Nanobody variants against a HicB-like antitoxin domain

The surface this nanobody covers has two parts: a helical face where hydrophobic side chains lie among glutamates, and a neighbouring strand whose backbone is open to hydrogen bonding. It belongs to the target, a protein containing the HicB-like antitoxin domain of a toxin-antitoxin system. Every structure and effect described here comes from a computational model, and none is confirmed by experiment.

Target sequence: MQQLNIKVEIFKEDDIYVALCPSLNVSSFGETIEEAKKSLVEALEIFIEECSEMGTLDQVLEESGFTRDNQTWKPRETVIEERVALAI

Starting nanobody sequence: QVQLVESGGGLVQPGGSLRLSCAASGRFFQFFKFNWVRQPPGKGLEWVSGIGPFPGIKTYADSVEGRFTIIRDNDKKMVYLQMTSLKTEDTAVYYCARTFQNHEQLYYEGQGTQVTVSS

Folding the sequences together gives this model.
Amino acid sequence: MQQLNIKVEIFKEDDIYVALCPSLNVSSFGETIEEAKKSLVEALEIFIEECSEMGTLDQVLEESGFTRDNQTWKPRETVIEERVALAI
Amino acid sequence: QVQLVESGGGLVQPGGSLRLSCAASGRFFQFFKFNWVRQPPGKGLEWVSGIGPFPGIKTYADSVEGRFTIIRDNDKKMVYLQMTSLKTEDTAVYYCARTFQNHEQLYYEGQGTQVTVSS
């Protein structure tokens, strides 16, 4: 049984929450954080099923920065996260 | 495997109305965006209308806005295109297409239904 570990970012936009899986560029939303997360999980299940049916899942995950450790696909490890200001 | 089957095409006079239907197979119908695209005789494909997943935002090409209405029914797994005030330039094969968010490789379309608008 394979597993896929993903990172999730949650944003608040007006009165709604947006959940995003940045590495796979899949998103969803909800009226609460928990609803947005549940909906994102469903959206990710769809994405994975469709890629599997096309025979492209491993390639898609590798191109998205995932590495396989035994039966688990793991995302890139974040070493540091910073904000950088640029004059434009 | 997903299949999209269009129906409801036919011959109609200018100013007439038709309603196209698209039956979609497969799970998770409610998560997909659906589009109508058309191919006029001797021309390439032209996007007509789209309807997103929840909340179901509808979009239209300028040439059909105000005349066509896209509708989805998640319970019946159906998408419709209600066409009114038809013009001869609306003559085309109309296709139903399905996409998932911004992932273009997950695109599917049906075999199409012919709409002919002539006197």

Numbering runs sequentially along each chain and follows no antibody scheme. All replacements are in the binder. Each round is built on and compared with the reference, the best design so far, which at first is the starting nanobody.

Is replacing both glutamine 101 with threonine and histidine 103 with tryptophan expected to increase affinity for the target?

Prediction: No; a large decrease is expected. In the reference, Gln101 touches target Val26 and hydrogen-bonds to the Ser27 backbone, while His103 bonds to the backbone of target Leu24 and Asn25 and rests against Asn25 and Phe47. The variant cannot be placed reliably. Shortening one side chain and enlarging the other may spoil the fit along the strand, but their effects cannot be separated.

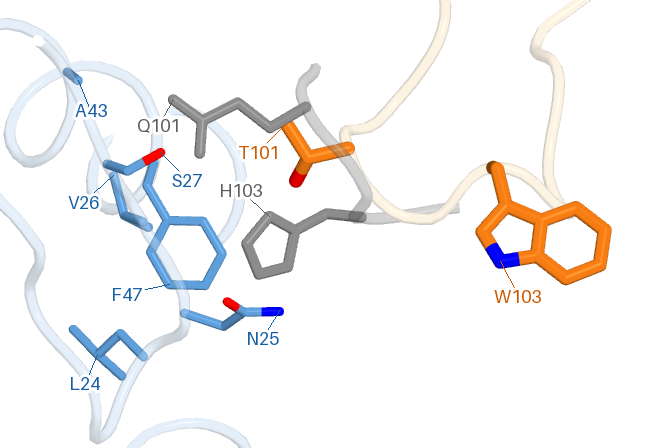
Glutamine 101 to threonine and histidine 103 to tryptophan on the reference pose, with old side chains grey, new ones orange and target residues, including Leu24 to Ser27, blue. Throughout, dashed lines are the polar contacts of just the one model drawn; a bond that most other predictions lack is treated as absent in the text.

How would you characterise the impact of arginine 98 to asparagine on the bound state?

Prediction: The bound state is destabilised. Arg98 forms a salt bridge with Glu50 on the target helix. The model is unsure where the variant sits, but short, neutral asparagine cannot supply that charge pairing, which is the likely cost.

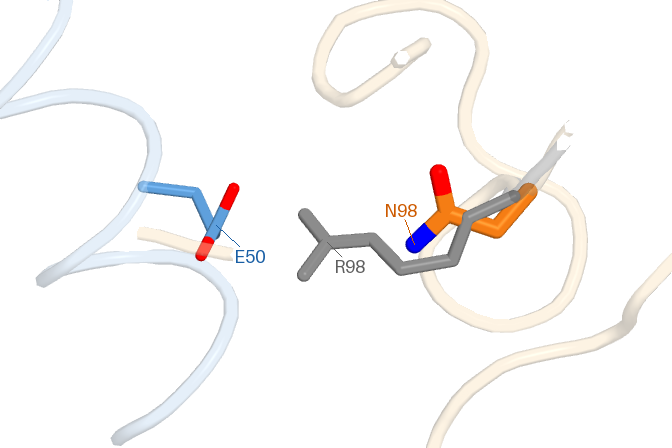
Arginine 98 to asparagine, overlaid on the reference pose beside target Glu50.

Up, down, or flat: binding after arginine 98 to histidine?

Prediction: Down, sharply. No dependable pose emerges. Histidine is shorter than arginine and mostly uncharged at neutral pH, so it too is probably a poor partner for target Glu50.

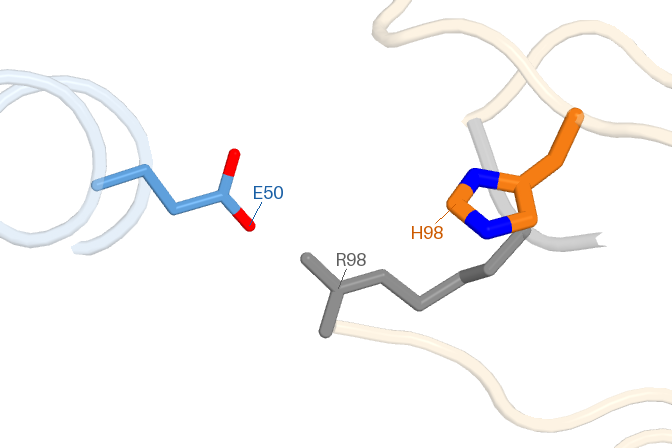
Arginine 98 to histidine, with target Glu50.

Is phenylalanine 100 to valine expected to increase affinity?

Prediction: No; a large decrease is expected. Phe100 lies between strand and helix, against target Val26, Ala43, Ile46 and Phe47. The variant's contacts are uncertain, but valine, though hydrophobic, is presumably too small to span this patch.

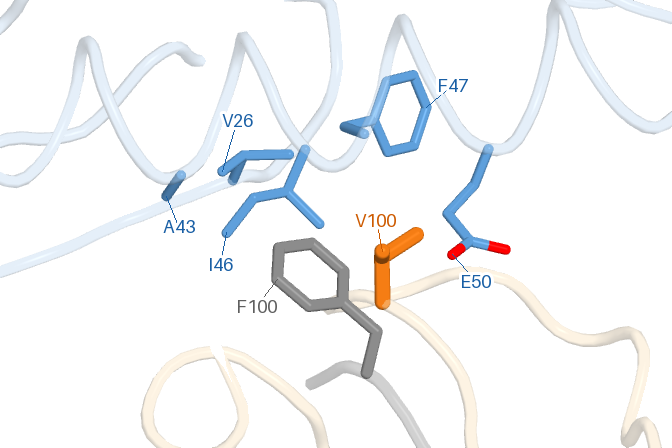
Phenylalanine 100 to valine among target Val26, Ala43, Ile46 and Phe47.

What do phenylalanine 54 to valine and glutamine 105 to isoleucine together do to the bound state?

Prediction: It is strongly destabilised. In the reference, binder Phe54 meets target Phe29 and binder Gln105 meets target Met54. The variant has no well-defined placement. Losing the contact between aromatic rings could matter, though neither replacement is tested alone.

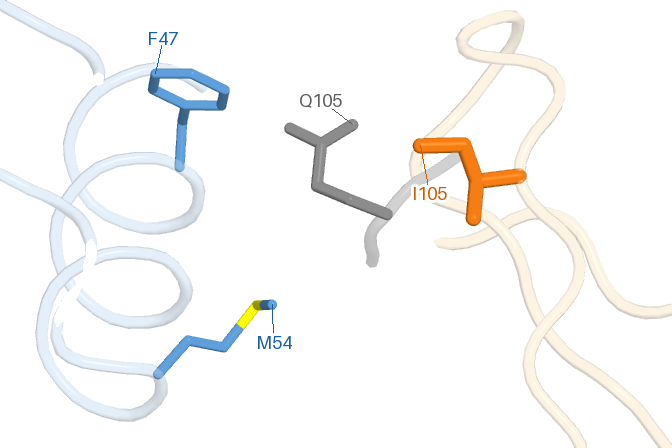
Glutamine 105 to isoleucine, overlaid on the reference pose near target Phe47 and Met54.

Up, down, or flat: binding after histidine 103 to tyrosine?

Prediction: Down. Histidine's compact ring combines hydrogen bonds to the backbone of target Leu24 and Asn25 with packing against Phe47. The longer tyrosine may not match that geometry, although this pose is too uncertain to show how it sits.

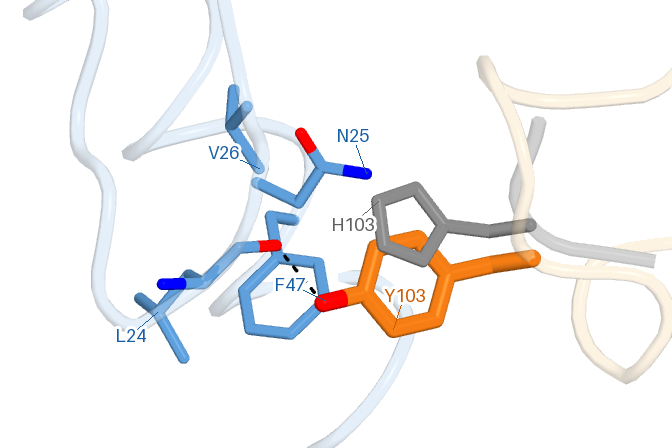
Histidine 103 to tyrosine, with target Leu24, Asn25, Val26 and Phe47.

Is phenylalanine 31 to glycine expected to raise the binder's affinity?

Prediction: No; a decrease is expected. Phe31 covers Glu42, Ala43 and Ile46 on the target helix. The variant is not placed with confidence, but glycine has no side chain to cover them and may also loosen the binder's loop.

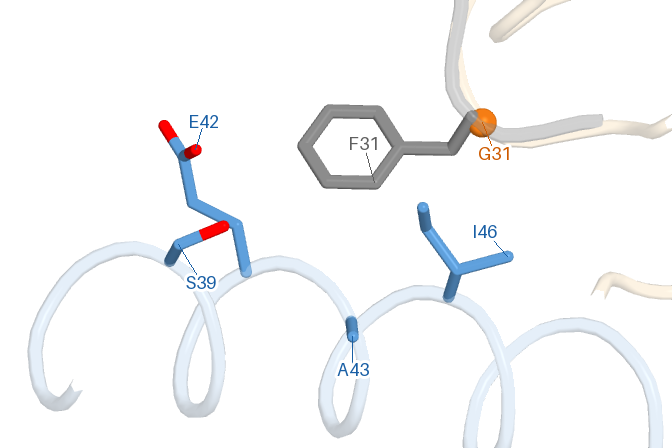
Phenylalanine 31 to glycine, overlaid on the reference pose by target Glu42, Ala43 and Ile46.

How would you characterise the joint impact of phenylalanine 28 to serine and proline 55 to arginine on the bound state?

Prediction: The bound state is strongly stabilised. Binder Ser28 touches target Ile46, as the phenylalanine does, and position 55 has no persistent target contact with either side chain. The contacts therefore do not explain the gain, and neither replacement can be credited alone. Both are carried forward in the new reference.

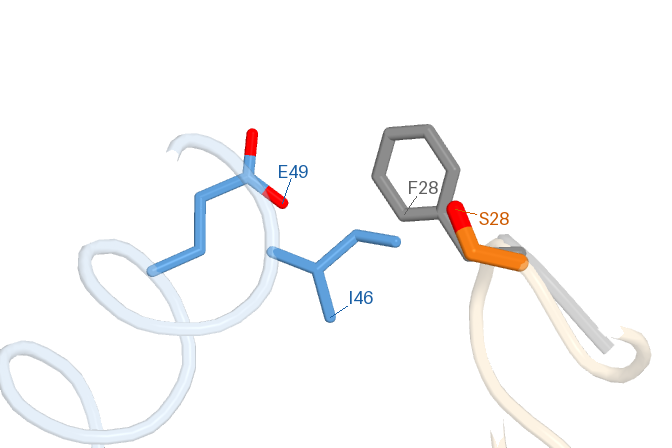
Phenylalanine 28 to serine, with target Ile46 and Glu49.

Up, down, or flat: binding after glutamine 101 to tyrosine?

Prediction: Down, by a wide margin. Gln101 lies against target Val26 and hydrogen-bonds to the Ser27 backbone, whereas the variant yields no trustworthy pose. A rigid ring may be harder to accommodate beside the strand than a slender, flexible amide.

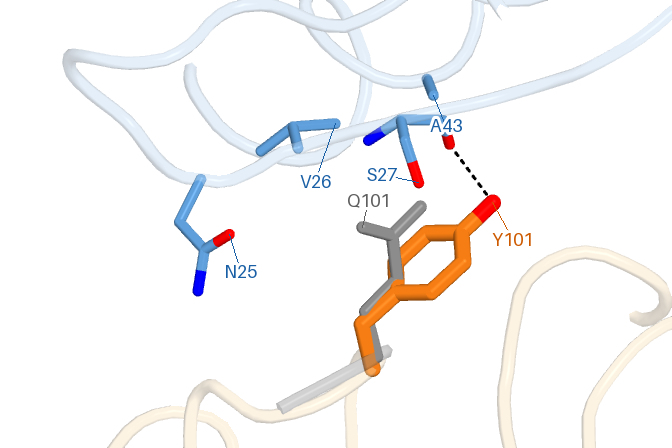
Glutamine 101 to tyrosine, with target Asn25, Val26, Ser27 and Ala43.

Are arginine 98 to lysine and glutamine 101 to phenylalanine together expected to increase affinity?

Prediction: No; a large decrease is expected. The variant's placement is unresolved. Lysine keeps the positive charge that pairs with target Glu50, while phenylalanine has no polar side-chain group to offer the target's Ser27 backbone. Because they come together, this round cannot tell whether lysine alone would serve.

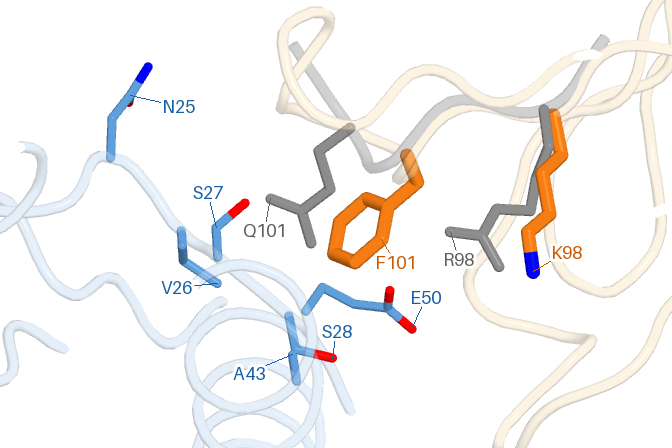
Arginine 98 to lysine and glutamine 101 to phenylalanine, with target Val26, Ser27 and Glu50.

How does histidine 103 to tyrosine affect the bound state now that the binder carries Ser28 and Arg55?

Prediction: The bound state is again destabilised. This time the contacts can be read. Tyr103 keeps the hydrogen bond to the target's Leu24 backbone and the contact with Phe47, but loses both the backbone bond and the packing at Asn25. That suggests histidine's advantage lies in engaging the strand more fully.

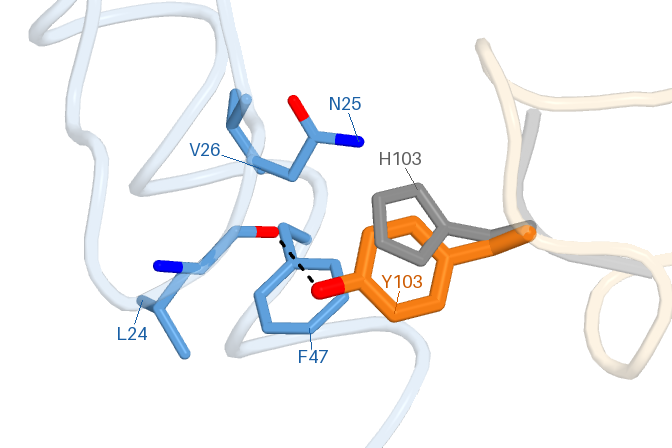
Histidine 103 to tyrosine beside target Leu24, Asn25, Val26 and Phe47.

Up, down, or flat: binding after histidine 103 to lysine?

Prediction: Down, steeply. Lys103 gives up histidine's backbone hydrogen bonds and only grazes target Phe47, Cys51 and Met54. Binder Asn102 picks up the target's Leu24 backbone and Phe47, but binder Leu106 loses its hold on target Phe47 and Glu50. The loop appears to rearrange, so histidine may help position its neighbours too.

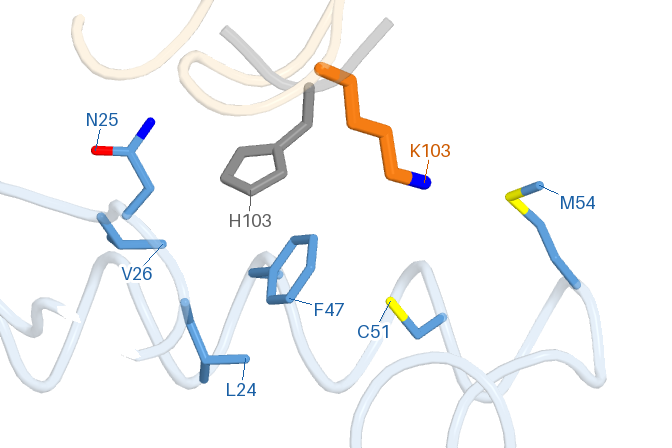
Histidine 103 to lysine, with target Leu24, Asn25, Phe47, Cys51 and Met54.

Is leucine 106 to phenylalanine expected to increase affinity for the target?

Prediction: No; essentially no change is expected. Leu106 rests on target Phe47 and Glu50, and the larger ring keeps both while reaching Cys51 and Met54. This part of the helix seems to accept either hydrophobic side chain without rewarding the extra reach. The reference keeps leucine.

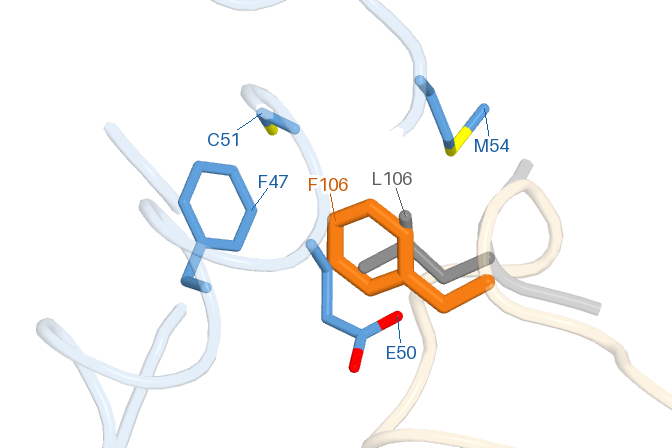
Leucine 106 to phenylalanine, with target Phe47, Glu50, Cys51 and Met54.

How would you characterise the impact of glutamine 101 to methionine plus histidine 103 to arginine on the bound state?

Prediction: The bound state is greatly destabilised. Both residues that hydrogen-bond to the target backbone between Leu24 and Ser27 are replaced, and the model settles on no clear arrangement. Methionine lacks glutamine's amide, and arginine is longer than histidine and charged; either or both could be responsible.

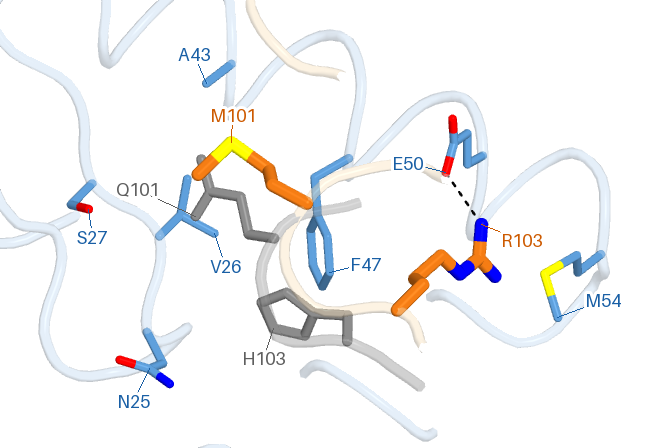
Glutamine 101 to methionine and histidine 103 to arginine, with target Asn25, Val26, Ser27 and Phe47.

Up, down, or flat: binding after phenylalanine 31 to tyrosine?

Prediction: Flat. Tyr31 covers target Glu42, Ala43 and Ile46 as phenylalanine does, and adds a hydrogen bond to Glu42. Such a bond may gain little because it displaces bonds to water. Set beside the glycine round, this points to the ring as the useful part. Phe31 stays.

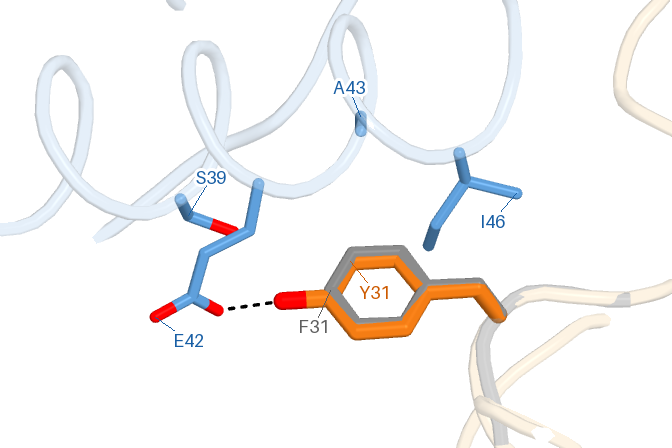
Phenylalanine 31 to tyrosine, with target Ser39, Glu42, Ala43 and Ile46.

Is glutamine 101 to glutamate expected to increase affinity?

Prediction: No; a large decrease is expected. Glu101 loses the contact with target Val26 and the bond to the Ser27 backbone, and merely brushes Asn25. The two side chains are nearly the same shape, so chemistry is the likely cause: glutamate's charged group cannot donate a hydrogen bond and is costly to bury.

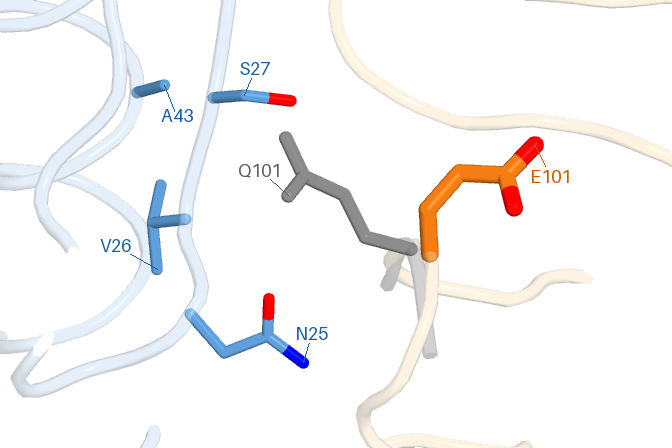
Glutamine 101 to glutamate, with target Asn25, Val26, Ser27 and Ala43.

What does phenylalanine 32 to serine do to the bound state?

Prediction: It is stabilised. In the reference, Phe32 lies against target Ile46 and Glu50, whereas Ser32 makes no lasting contact. Binder Ser28 also leaves target Ile46, but binder Arg55 gains a salt bridge with target Glu13. Removing the bulky ring may let the nanobody settle into a position that brings those charges together. Ser32 is carried forward in the new reference.

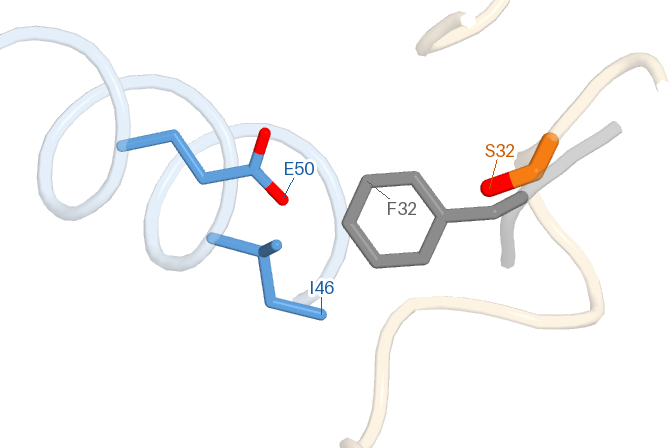
Phenylalanine 32 to serine, with target Ile46 and Glu50.

Up, down, or flat: binding after glutamine 101 to tyrosine with tyrosine 108 to asparagine?

Prediction: Down, sharply. Tyr101 retains the contact with target Val26 and a bond to the Ser27 backbone, but binder Phe100 loses target Val26, and binder His103 loses its bond to the target's Asn25 backbone. Asn108 drops tyrosine's faint contacts with target Glu50 and Glu53. A ring at 101 disturbing its neighbours would fit the earlier round with that replacement alone, though position 108 may contribute.

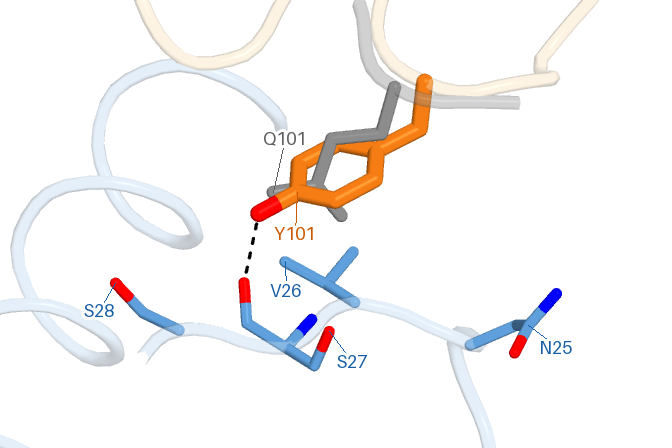
Glutamine 101 to tyrosine, with target Asn25, Val26, Ser27 and Ser28.

Is phenylalanine 34 to isoleucine expected to increase the binder's affinity?

Prediction: No; a large decrease is expected. Neither side chain is in steady contact with the target. Even so, binder Phe100 loses target Ile46 and binder Leu106 loses target Phe47 and Glu50, while binder Ser28 gains a hydrogen bond to that glutamate. Phe34 probably supports the loop carrying Phe100 and Leu106 from within the nanobody.

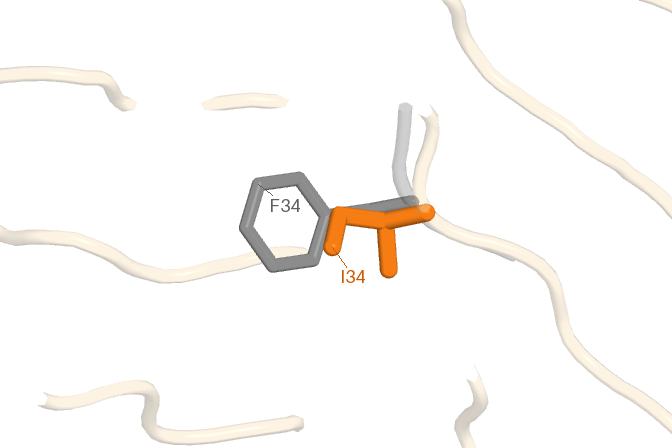
Phenylalanine 34 to isoleucine, with no target residue near enough to draw.

The best design in the series carries phenylalanine 28 to serine, phenylalanine 32 to serine and proline 55 to arginine. It is predicted to bind far better than the starting nanobody, and its interface is modelled with confidence.

Its sequence: QVQLVESGGGLVQPGGSLRLSCAASGRSFQFSKFNWVRQPPGKGLEWVSGIGPFRGIKTYADSVEGRFTIIRDNDKKMVYLQMTSLKTEDTAVYYCARTFQNHEQLYYEGQGTQVTVSS

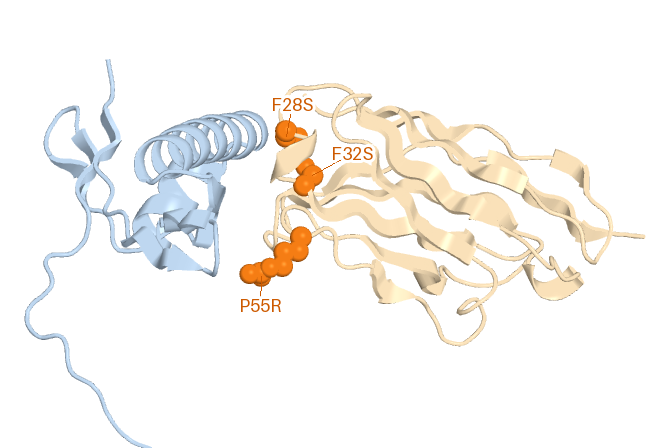
The whole final complex, with the target pale blue, the binder pale orange and the side chains that differ from the start as orange spheres.

What, then, does this target want from a binder? Along the target's Leu24 to Ser27, the predictions favour closely fitted polar side chains that hydrogen-bond to the backbone: glutamine at binder position 101 and histidine at 103. Between strand and helix they favour a large hydrophobic ring, Phe100. On the helix they favour phenylalanine or tyrosine at binder position 31, leucine or phenylalanine at 106, and a long, positive side chain, Arg98, opposite target Glu50.

The best model also pairs binder Arg55 with target Glu13, binder Arg27 with target Glu49, and binder Phe54 with target Phe29, although no round changes any of those three binder residues alone. Small, polar serine is favoured over phenylalanine at binder position 32, while serine at 28 is supported only in company with Arg55.

The predictions argue against a bulky ring or a negative charge at binder position 101, tyrosine or lysine at 103, shorter neutral residues at 98, and stripping the ring from 31 or 100. They also favour keeping Phe34, which seems to shape the interface without joining it. Extra contacts alone are a poor guide here, since a replacement can add them and leave predicted binding unchanged.